# Side-chain replacements in a nanobody against a bacterial hemerythrin family protein

The target was a hemerythrin family protein from bacteria: MSAIAWNDELELGLPLVDEQHRRLIDRYNELAAAYRRREPDDDLAQRLGILLECAVVHFNSEEALMASLGYAGLEEHREEHQDLLQRVRRFQAALAEGRQTITLPVLQYLQHWLLGHVRGADSDFARAARRLAAEALVAQPS

The starting nanobody, numbered sequentially along its chain, was: EVQLVESGGGVVQPGGSLRLSCVASRIPISPYSMAWYRQTPGNQRDWLATIFFTGATYYADSVKGRFTVSRDNAKNTVYLQMNSLRPEDTALYYCRDSYYDYWGQGTLVTVSS

Backbone model:
Amino acid sequence: MSAIAWNDELELGLPLVDEQHRRLIDRYNELAAAYRRREPDDDLAQRLGILLECAVVHFNSEEALMASLGYAGLEEHREEHQDLLQRVRRFQAALAEGRQTITLPVLQYLQHWLLGHVRGADSDFARAARRLAAEALVAQPS
Amino acid sequence: EVQLVESGGGVVQPGGSLRLSCVASRIPISPYSMAWYRQTPGNQRDWLATIFFTGATYYADSVKGRFTVSRDNAKNTVYLQMNSLRPEDTALYYCRDSYYDYWGQGTLVTVSS
């Protein structure tokens, strides 16, 4: 499993969002590296928890920004976020009970979700947000 | 600048106890997870314990049952209570803010008779 290299396709042009995405990628890469080093299951479990925490902070921040701009895609975006969180939380419960372990398919799922979400839904939002911000600067009442 | 400052390290006999503290500045710790690591010369930093913003905790097998991580959000501080210390626990101990990825400078713990 290769690390995700930060690149221009991942930059959306919203500094806070880009910073949060970089943190998510860094936490994913740390989990993936620990898996390749064959670190113990408890170490992998806590790294997954840290990634999930990072995701929750990002999702809340992103949804708040969408709401503040009246972004039409907010509800669909929330559903996408909640679907991931629910799946990962169920998996964490299974890890804690010893019913599951972190495996390569789990890492592949997380990688594909993260990249697909950033390049898709978040990219669509970023374009809309930049347009709305530019319009606000031009239209500021005196 | 954000800083994490560890303290409470020192020299202790085998079987003894120490309590490490990590005080954060310029960011609140309450919404974030905090972790403890240790490092011996020539080796990578080893993960020891993580405490999540929810209060949930995880421990490495090498310290489970002997070390306890805790937090006091009002003091912006995380603690590592270390009991039943062994010579192999001798190391430089670091705290880490897992969200922003800040590290402290470390506090030295030496366990020797």
């Amino acid at each position: 499993m290769s690390a995700i290299a930060w690149n221009d396709e991942l930059e959306l042009g919203l500094p806070l969002v880009d910073e949060q995405h970089r943190r998510l990628i860094d936490r994913y890469n740390e989990l993936a590296a620990a898996y390749r080093r064959r670190e113990p299951d408890d170490d992998l479990a806590q790294r997954l928890g840290i990634l999930l925490e990072c995701a929750v902070v990002h999702f809340n921040s992103e949804e708040a920004l969408m709401a503040s701009l009246g972004y039409a895609g907010l509800e669909e975006h929330r559903e996408e976020h909640q679907d991931l969180l629910q799946r990962v939380r169920r998996f964490q419960a299974a890890l804690a009970e010893g019913r599951q372990t972190i495996t390569l398919p789990v890492l592949q799922y997380l990688q594909h979700w993260l990249l697909g979400h950033v390049r898709g839904a978040d990219s669509d939002f970023a374009r809309a947000a930049r347009r709305l911000a530019a319009e606000a600067l031009v239209a500021q009442p005196s | 600048e954000v800083q994490l400052v560890e303290s409470g390290g020192g020299v202790v006999q085998p079987g003894g106890s120490l309590r490490l503290s990590c005080v954060a500045s310029r960011i609140p710790i309450s919404p974030y997870s905090m972790a403890w690591y240790r490092q011996t010369p020539g080796n990578q930093r080893d993960w020891l314990a993580t405490i999540f913003f929810t209060g949930a905790t995880y421990y490495a097998d090498s310290v489970k049952g002997r070390f306890t991580v805790s937090r006091d959000n009002a003091k912006n501080t995380v603690y590592l209570q270390m009991n039943s210390l062994r010579p192999e626990d001798t190391a430089l101990y670091y705290c880490r803010d897992s969200y922003y990825d800040y590290w402290g400078q470390g506090t030295l713990v030496t366990v020797s008779s």

All structures and binding effects described here were predicted by computation, and none was measured.

## Variant 1: T50H

T50H, in CDR2, was predicted to be highly damaging compared with the starting design, which served as the initial baseline. The binder's Thr50 had hydrogen-bonded to the target's Gln46, but with histidine no reliable complex emerged. The larger ring may have been unable to make that bond in the space available.

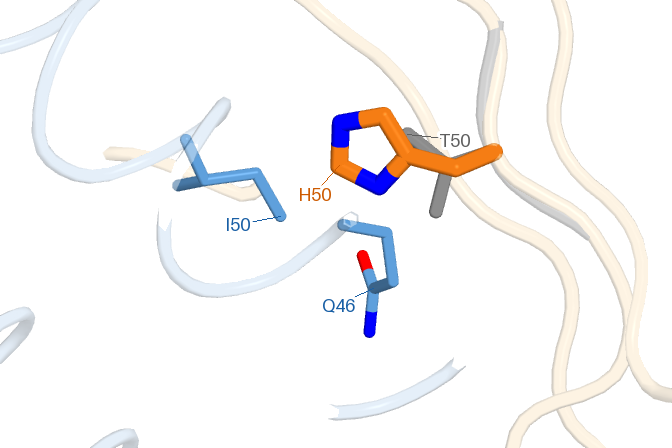
T50H is overlaid on the baseline pose, with the old side chain in gray, the new one in orange and the target's Gln46 and Ile50 in blue. The close-ups each come from a single predicted structure, whose polar contacts are dashed; the text goes by what most predictions agree on, which may be fewer bonds.

## Variant 2: Y99L

In CDR3, Y99L was predicted to be very harmful. The binder's Tyr99 had rested against the target's Arg23, Cys54 and Val57 and made a backbone hydrogen bond to Arg23. Leucine offers less surface, which may have mattered on this baseline, but the variant's placement was too uncertain to tell.

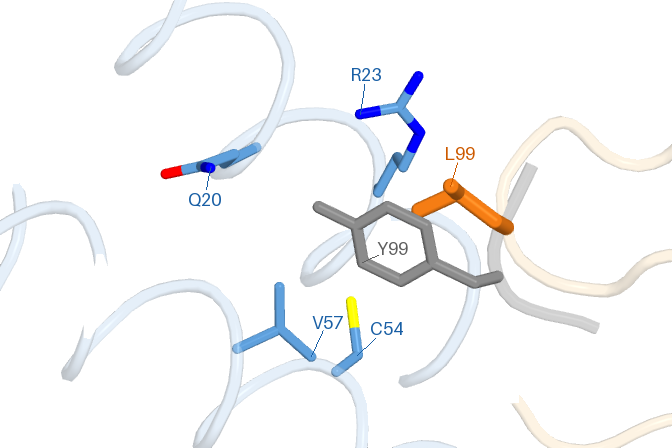
Y99L is overlaid on the baseline pose near the target's Arg23, Cys54 and Val57.

## Variant 3: Y99H

Histidine at the same position, Y99H, was also predicted to be severely damaging, and it left the binding mode unresolved. Histidine is aromatic but smaller and more polar than tyrosine, so it was plausibly a poor cover for the target's nonpolar Cys54 and Val57.

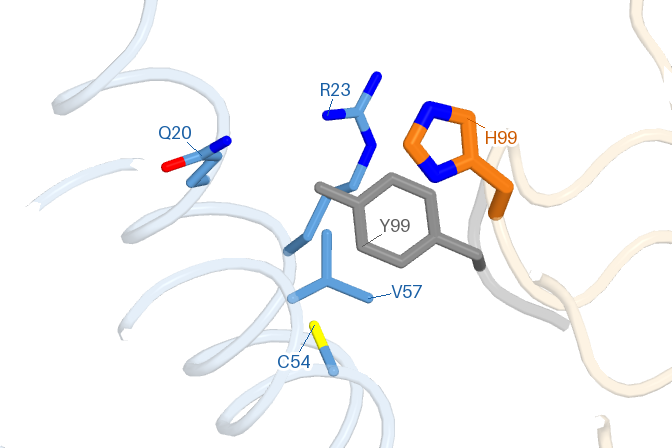
Y99H is superimposed on the baseline pose beside the target's Arg23, Cys54 and Val57.

## Variant 4: F52S and S98A

Together, F52S in CDR2 and S98A in CDR3 were predicted to be tolerated, with about the same result as the baseline, which was kept. The binder's Phe52 had lain against the target's Gln46, Gly49 and Ile50, whereas serine only grazed Glu53. Ala98 preserved both the backbone hydrogen bond to the target's Arg27 and the contact with Ile50, suggesting that neither needed the serine hydroxyl.

Two like-charge pairings also disappeared: binder Asp61 with target Asp42, and binder Arg96 with target Arg47. That relief may have offset the lost packing.

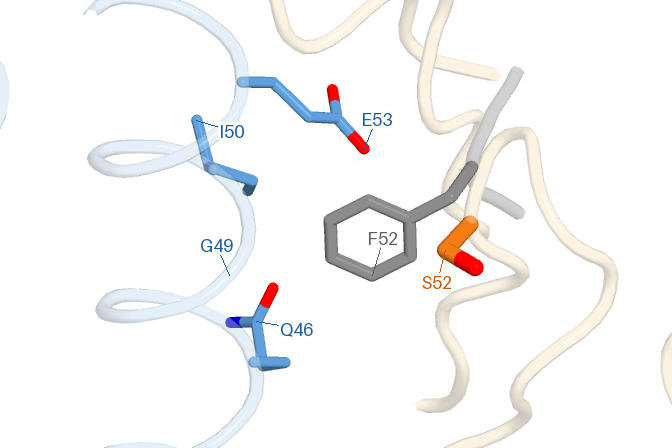
F52S is shown with the target's Gln46, Gly49, Ile50 and Glu53.

## Variant 5: F52D and Y99F

The combination of F52D and Y99F was predicted to be strongly harmful, and it yielded no dependable pose. Aspartate put a negative charge where the binder's Phe52 had covered the target's Gly49 and Ile50, close to the acidic Glu53. Phenylalanine removed the hydroxyl of the binder's Tyr99. Either replacement, or both, could have been responsible.

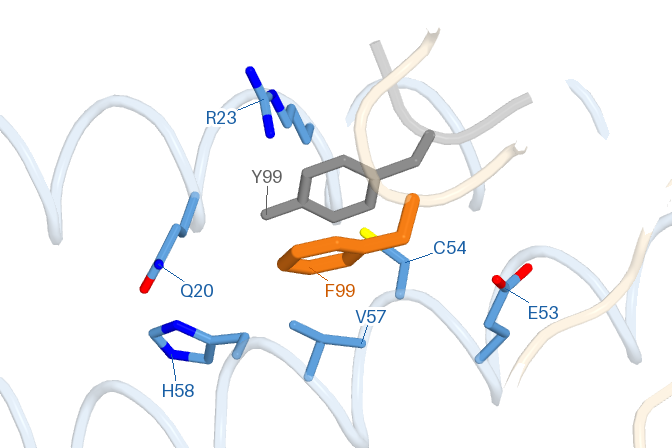
Y99F is shown among target residues including Arg23, Cys54 and Val57.

## Variant 6: Y32K

Y32K, in CDR1, was predicted to be advantageous and became the baseline. The binder's Tyr32 had only brushed the target's Glu53 and Val57, and lysine kept just a faint contact with Glu53. The binder's Phe53 also stopped leaning on that glutamate. These contacts did not explain the gain. A positive charge near an acidic residue may have helped, although no salt bridge appeared.

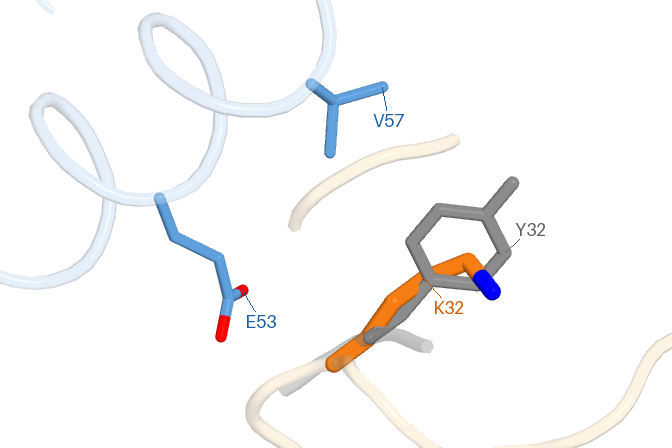
Y32K is shown beside the target's Glu53 and Val57.

## Variant 7: R96V and Y99R

Two CDR3 replacements, R96V and Y99R, were predicted to be very damaging as a pair. The binder's Arg96 had formed a salt bridge with the target's Glu30, which valine cannot do. Arginine at position 99 brought a positive charge toward the target's Arg23 and the nonpolar Cys54 and Val57. Both changes looked chemically unfavorable, but no credible complex was obtained and their effects could not be separated.

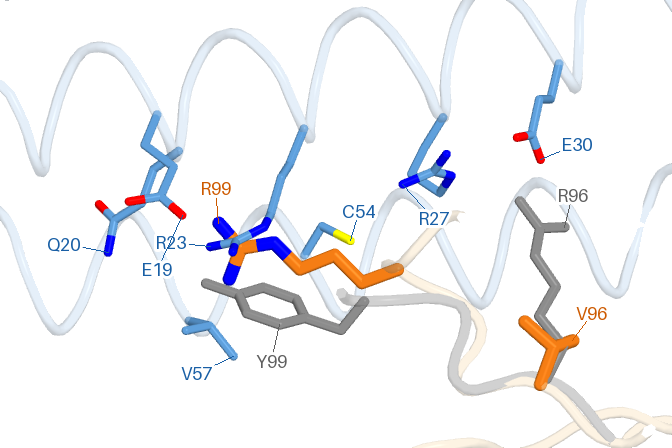
Y99R and R96V are overlaid on the baseline pose near the target's Arg23, Arg27, Glu30, Cys54 and Val57.

## Variant 8: Y100W

Enlarging the next CDR3 residue through Y100W was predicted to be highly harmful. The binder's Tyr100 had lain against the target's Arg23, a common arrangement for an aromatic ring and an arginine. Tryptophan can pair with arginine too, yet this variant could not be placed with confidence. Its bulkier double ring may not have suited the local geometry.

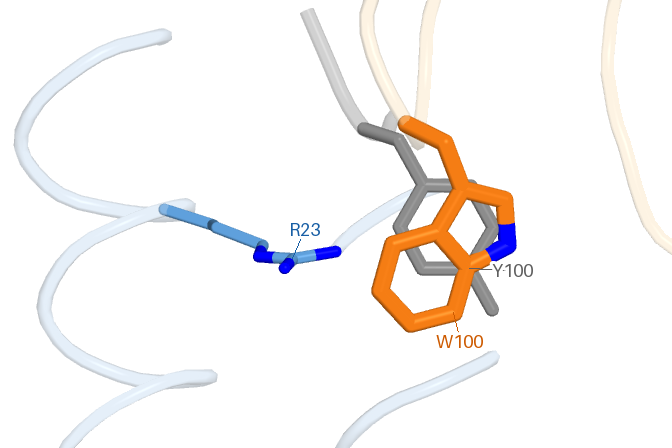
Y100W is shown next to the target's Arg23.

## Variant 9: S33N

S33N, in CDR1, was predicted to be severely damaging. The binder's Ser33 had held the target's Glu53 through both backbone and side-chain hydrogen bonds, while the asparagine variant had no well-defined pose. Asparagine can donate hydrogen bonds, but its longer reach probably did not match such a close arrangement.

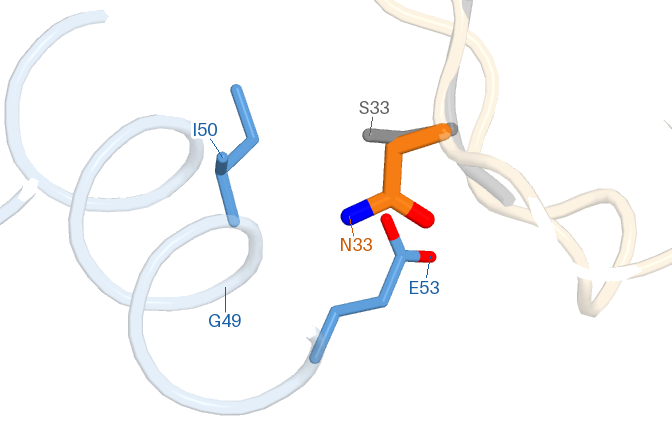
S33N is laid over the baseline pose near the target's Gly49, Ile50 and Glu53.

## Variant 10: Y58S

Shortening a CDR2 side chain with Y58S was predicted to be very harmful. The ring of the binder's Tyr58 had covered the target's Ala45 and Gln46, and without it the docking became unreliable. Serine retains a hydroxyl but little of the surface, which suggested that the ring's packing mattered.

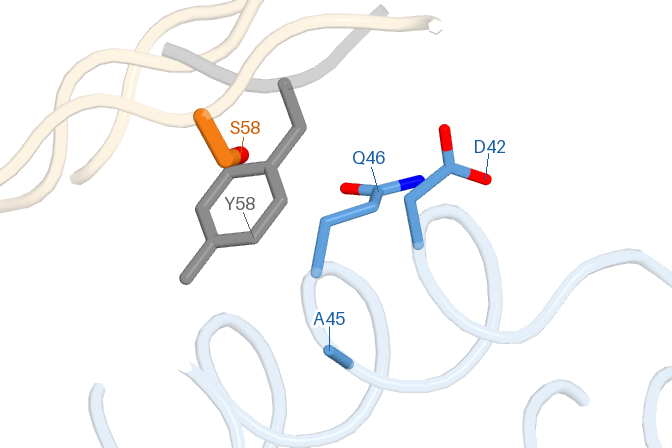
Y58S is shown with the target's Asp42, Ala45 and Gln46.

## Variant 11: S98N

S98N was predicted to be helpful, and it joined Y32K in the baseline. Like serine, the binder's Asn98 touched the target's Ile50 and made a backbone hydrogen bond to Arg27. The difference lay next door, where the binder's Tyr99 gained its own backbone hydrogen bond to that arginine. Asparagine may therefore have acted indirectly, by favoring a CDR3 shape that better engaged the target.

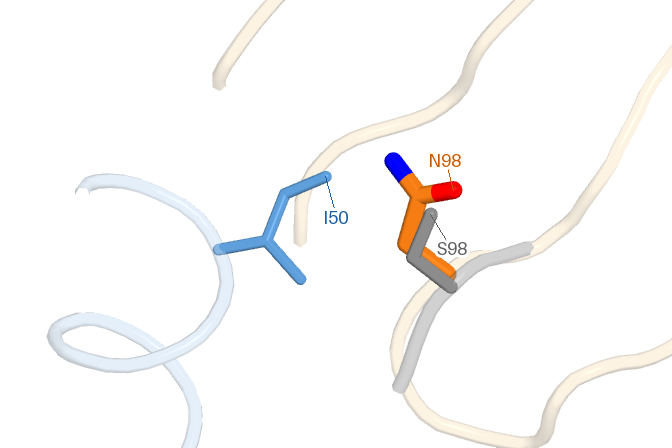
S98N is shown against the target's Ile50.

## Variant 12: T50W

T50W was predicted to be strongly damaging. In this baseline, the binder's Thr50 both hydrogen-bonded to the target's Gln46 and sat snugly against it. Tryptophan, like histidine before it, gave no trustworthy complex. The two results suggested that this position had little room for a ring.

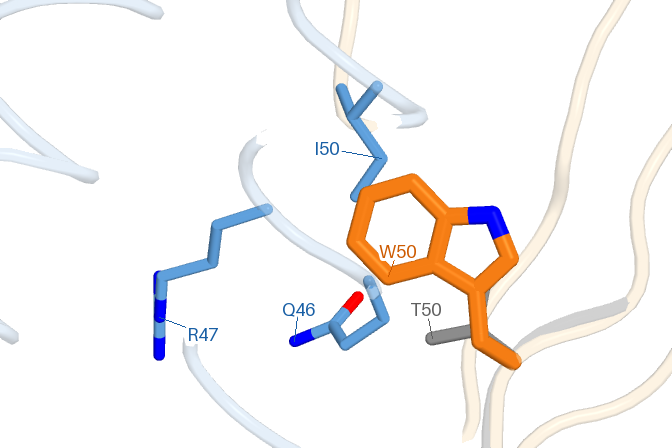
T50W is overlaid on the baseline pose beside the target's Gln46, Arg47 and Ile50.

## Variant 13: T54S and Y99L

T54S in CDR2, combined with Y99L, was predicted to be advantageous, and both replacements were carried forward. Neither threonine nor serine at binder position 54 made a persistent contact with the target. The binder's Leu99 gave up tyrosine's interactions with the target's Arg23, but kept the backbone hydrogen bond to Arg27 and the packing on Cys54 and Val57. The like-charge pairing of binder Asp61 with target Asp42 also disappeared.

Y99L alone had been predicted to be very harmful in the starting design. Here it had Lys32, Asn98 and Ser54 alongside it in the binder, and any of these could have changed its effect. The gain could not be assigned to either new replacement alone.

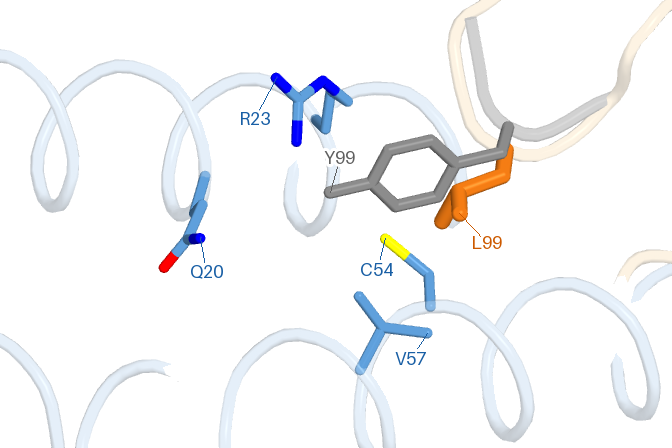
Y99L is shown with the target's Gln20, Arg23, Cys54 and Val57.

## Variant 14: L99D

L99D was predicted to be highly harmful. The binder's Asp99 kept the backbone hydrogen bond to the target's Arg27 but lost leucine's contacts with Cys54 and Val57, and binder Asp61 again approached target Asp42. A short, charged side chain is a poor match for a nonpolar patch, and the backbone bond apparently could not compensate.

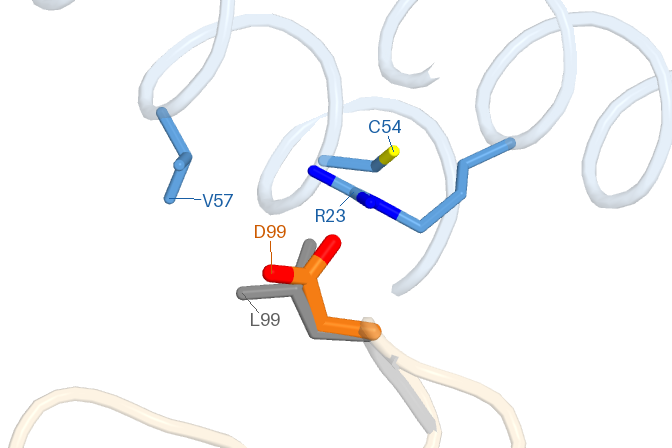
L99D is shown near the target's Arg23, Cys54 and Val57.

## Variant 15: R96H

R96H was predicted to be damaging, though less severely. The binder's Arg96 had bridged to the target's Glu30 while lying near the like charges of Arg27 and Arg47. Histidine, shorter and mostly neutral, made no lasting target contact. The binder's Leu99 also lost its backbone hydrogen bond to the target's Arg27, and binder Asp101 no longer lay close to target Glu30. Losing the attractive interactions seemed to outweigh the relief from repulsion.

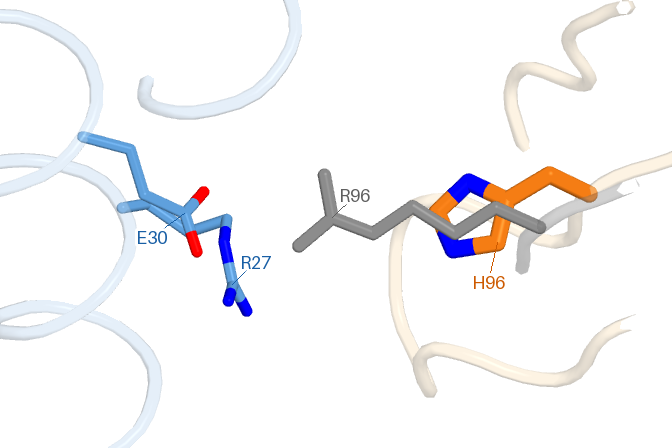
R96H is shown with the target's Arg27 and Glu30.

## Variant 16: S33T

Although chemically conservative, S33T was predicted to be very damaging. The hydrogen bonds from the binder's Ser33 to the target's Glu53 gave way to an uncertain pose. Threonine keeps the hydroxyl but adds a methyl group, which may have crowded the site or turned the hydroxyl away. As with asparagine, even a modest increase in size appeared costly.

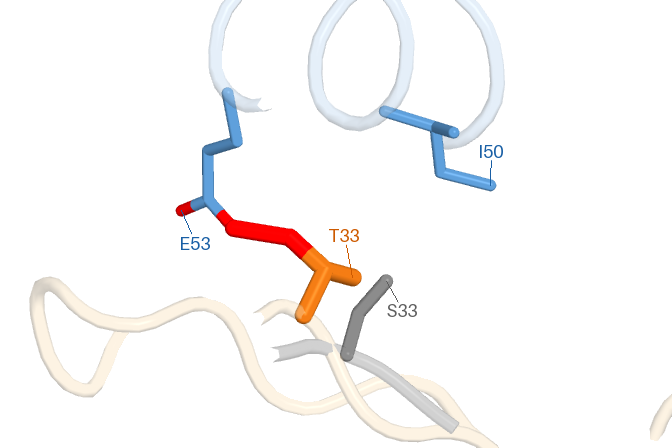
S33T is superimposed on the baseline pose near the target's Ile50 and Glu53.

## Variant 17: L99D and Y100E

L99D together with Y100E was predicted to be severely harmful, with no convincing binding mode. The binder's Leu99 had covered the target's Cys54 and Val57, and its Tyr100 had rested on Arg23. Acidic residues might have attracted that arginine, but there was no sign of a rescue. Because L99D alone was already predicted to be highly harmful, the effect of Y100E remained unclear.

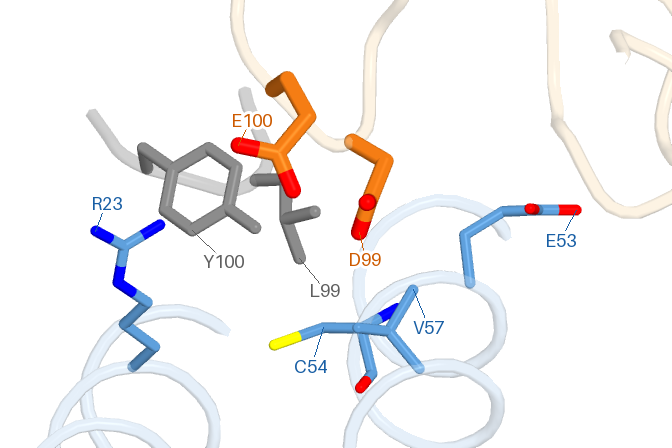
L99D and Y100E are shown with the target's Arg23, Glu53, Cys54 and Val57.

## Variant 18: L99F

L99F was predicted to be harmful, although less so than aspartate at this position. The binder's Phe99 kept the contacts with the target's Cys54 and Val57 and added one with Arg23, but lost the backbone hydrogen bond to Arg27. The ring may have shifted the loop, trading a useful bond for extra surface. Leucine stayed in the baseline.

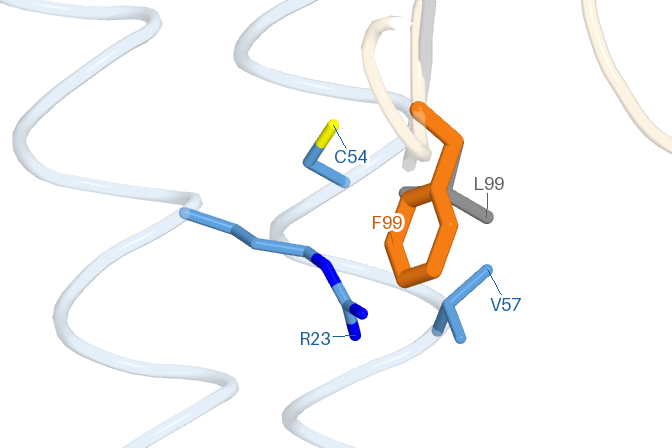
L99F is shown against the target's Arg23, Cys54 and Val57.

## The resulting design

The best design was variant 13, which carried Y32K, T54S, S98N and Y99L. It was predicted to be strongly advantageous relative to the starting nanobody, and its interface was modelled with confidence.

Its sequence was: EVQLVESGGGVVQPGGSLRLSCVASRIPISPKSMAWYRQTPGNQRDWLATIFFSGATYYADSVKGRFTVSRDNAKNTVYLQMNSLRPEDTALYYCRDNLYDYWGQGTLVTVSS

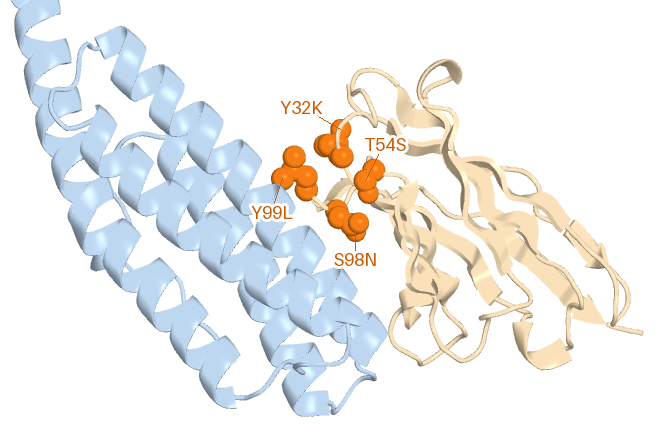
The final complex is shown with the target in pale blue, the binder in pale orange and the side chains that differ from the start as orange spheres.

## What the predictions favored for this target

The predictions favored small hydroxyl-bearing side chains at two binder positions: Ser33 for the target's Glu53, and Thr50 for its Gln46. Aromatic residues surrounded that glutamine, with the binder's Trp47, Phe52 and Tyr58 all resting on it. Tyr58 appeared to need its ring, whereas Phe52 could be exchanged for serine, at least alongside S98A. At the edge, binder Lys32 was preferred to tyrosine.

In CDR3, the favored arrangement had Asn98 and Leu99 making backbone hydrogen bonds to the target's Arg27, with leucine covering the target's Cys54 and Val57. Leucine suited only the later sequence background. The binder's Tyr100 lay against the target's Arg23, and its Arg96 formed a salt bridge to Glu30 that seemed worth the nearby like charges. Two further salt bridges, binder Asp101 to target Arg27 and binder Lys64 to target Asp42, were present but never tested by replacement.

The predictions argued against enlarging binder positions 33, 50 or 100, removing the ring at 58, losing the long positive side chain at 96, or placing a charge at 99. They also disfavored extra packing that came at the cost of a backbone hydrogen bond to the target's Arg27.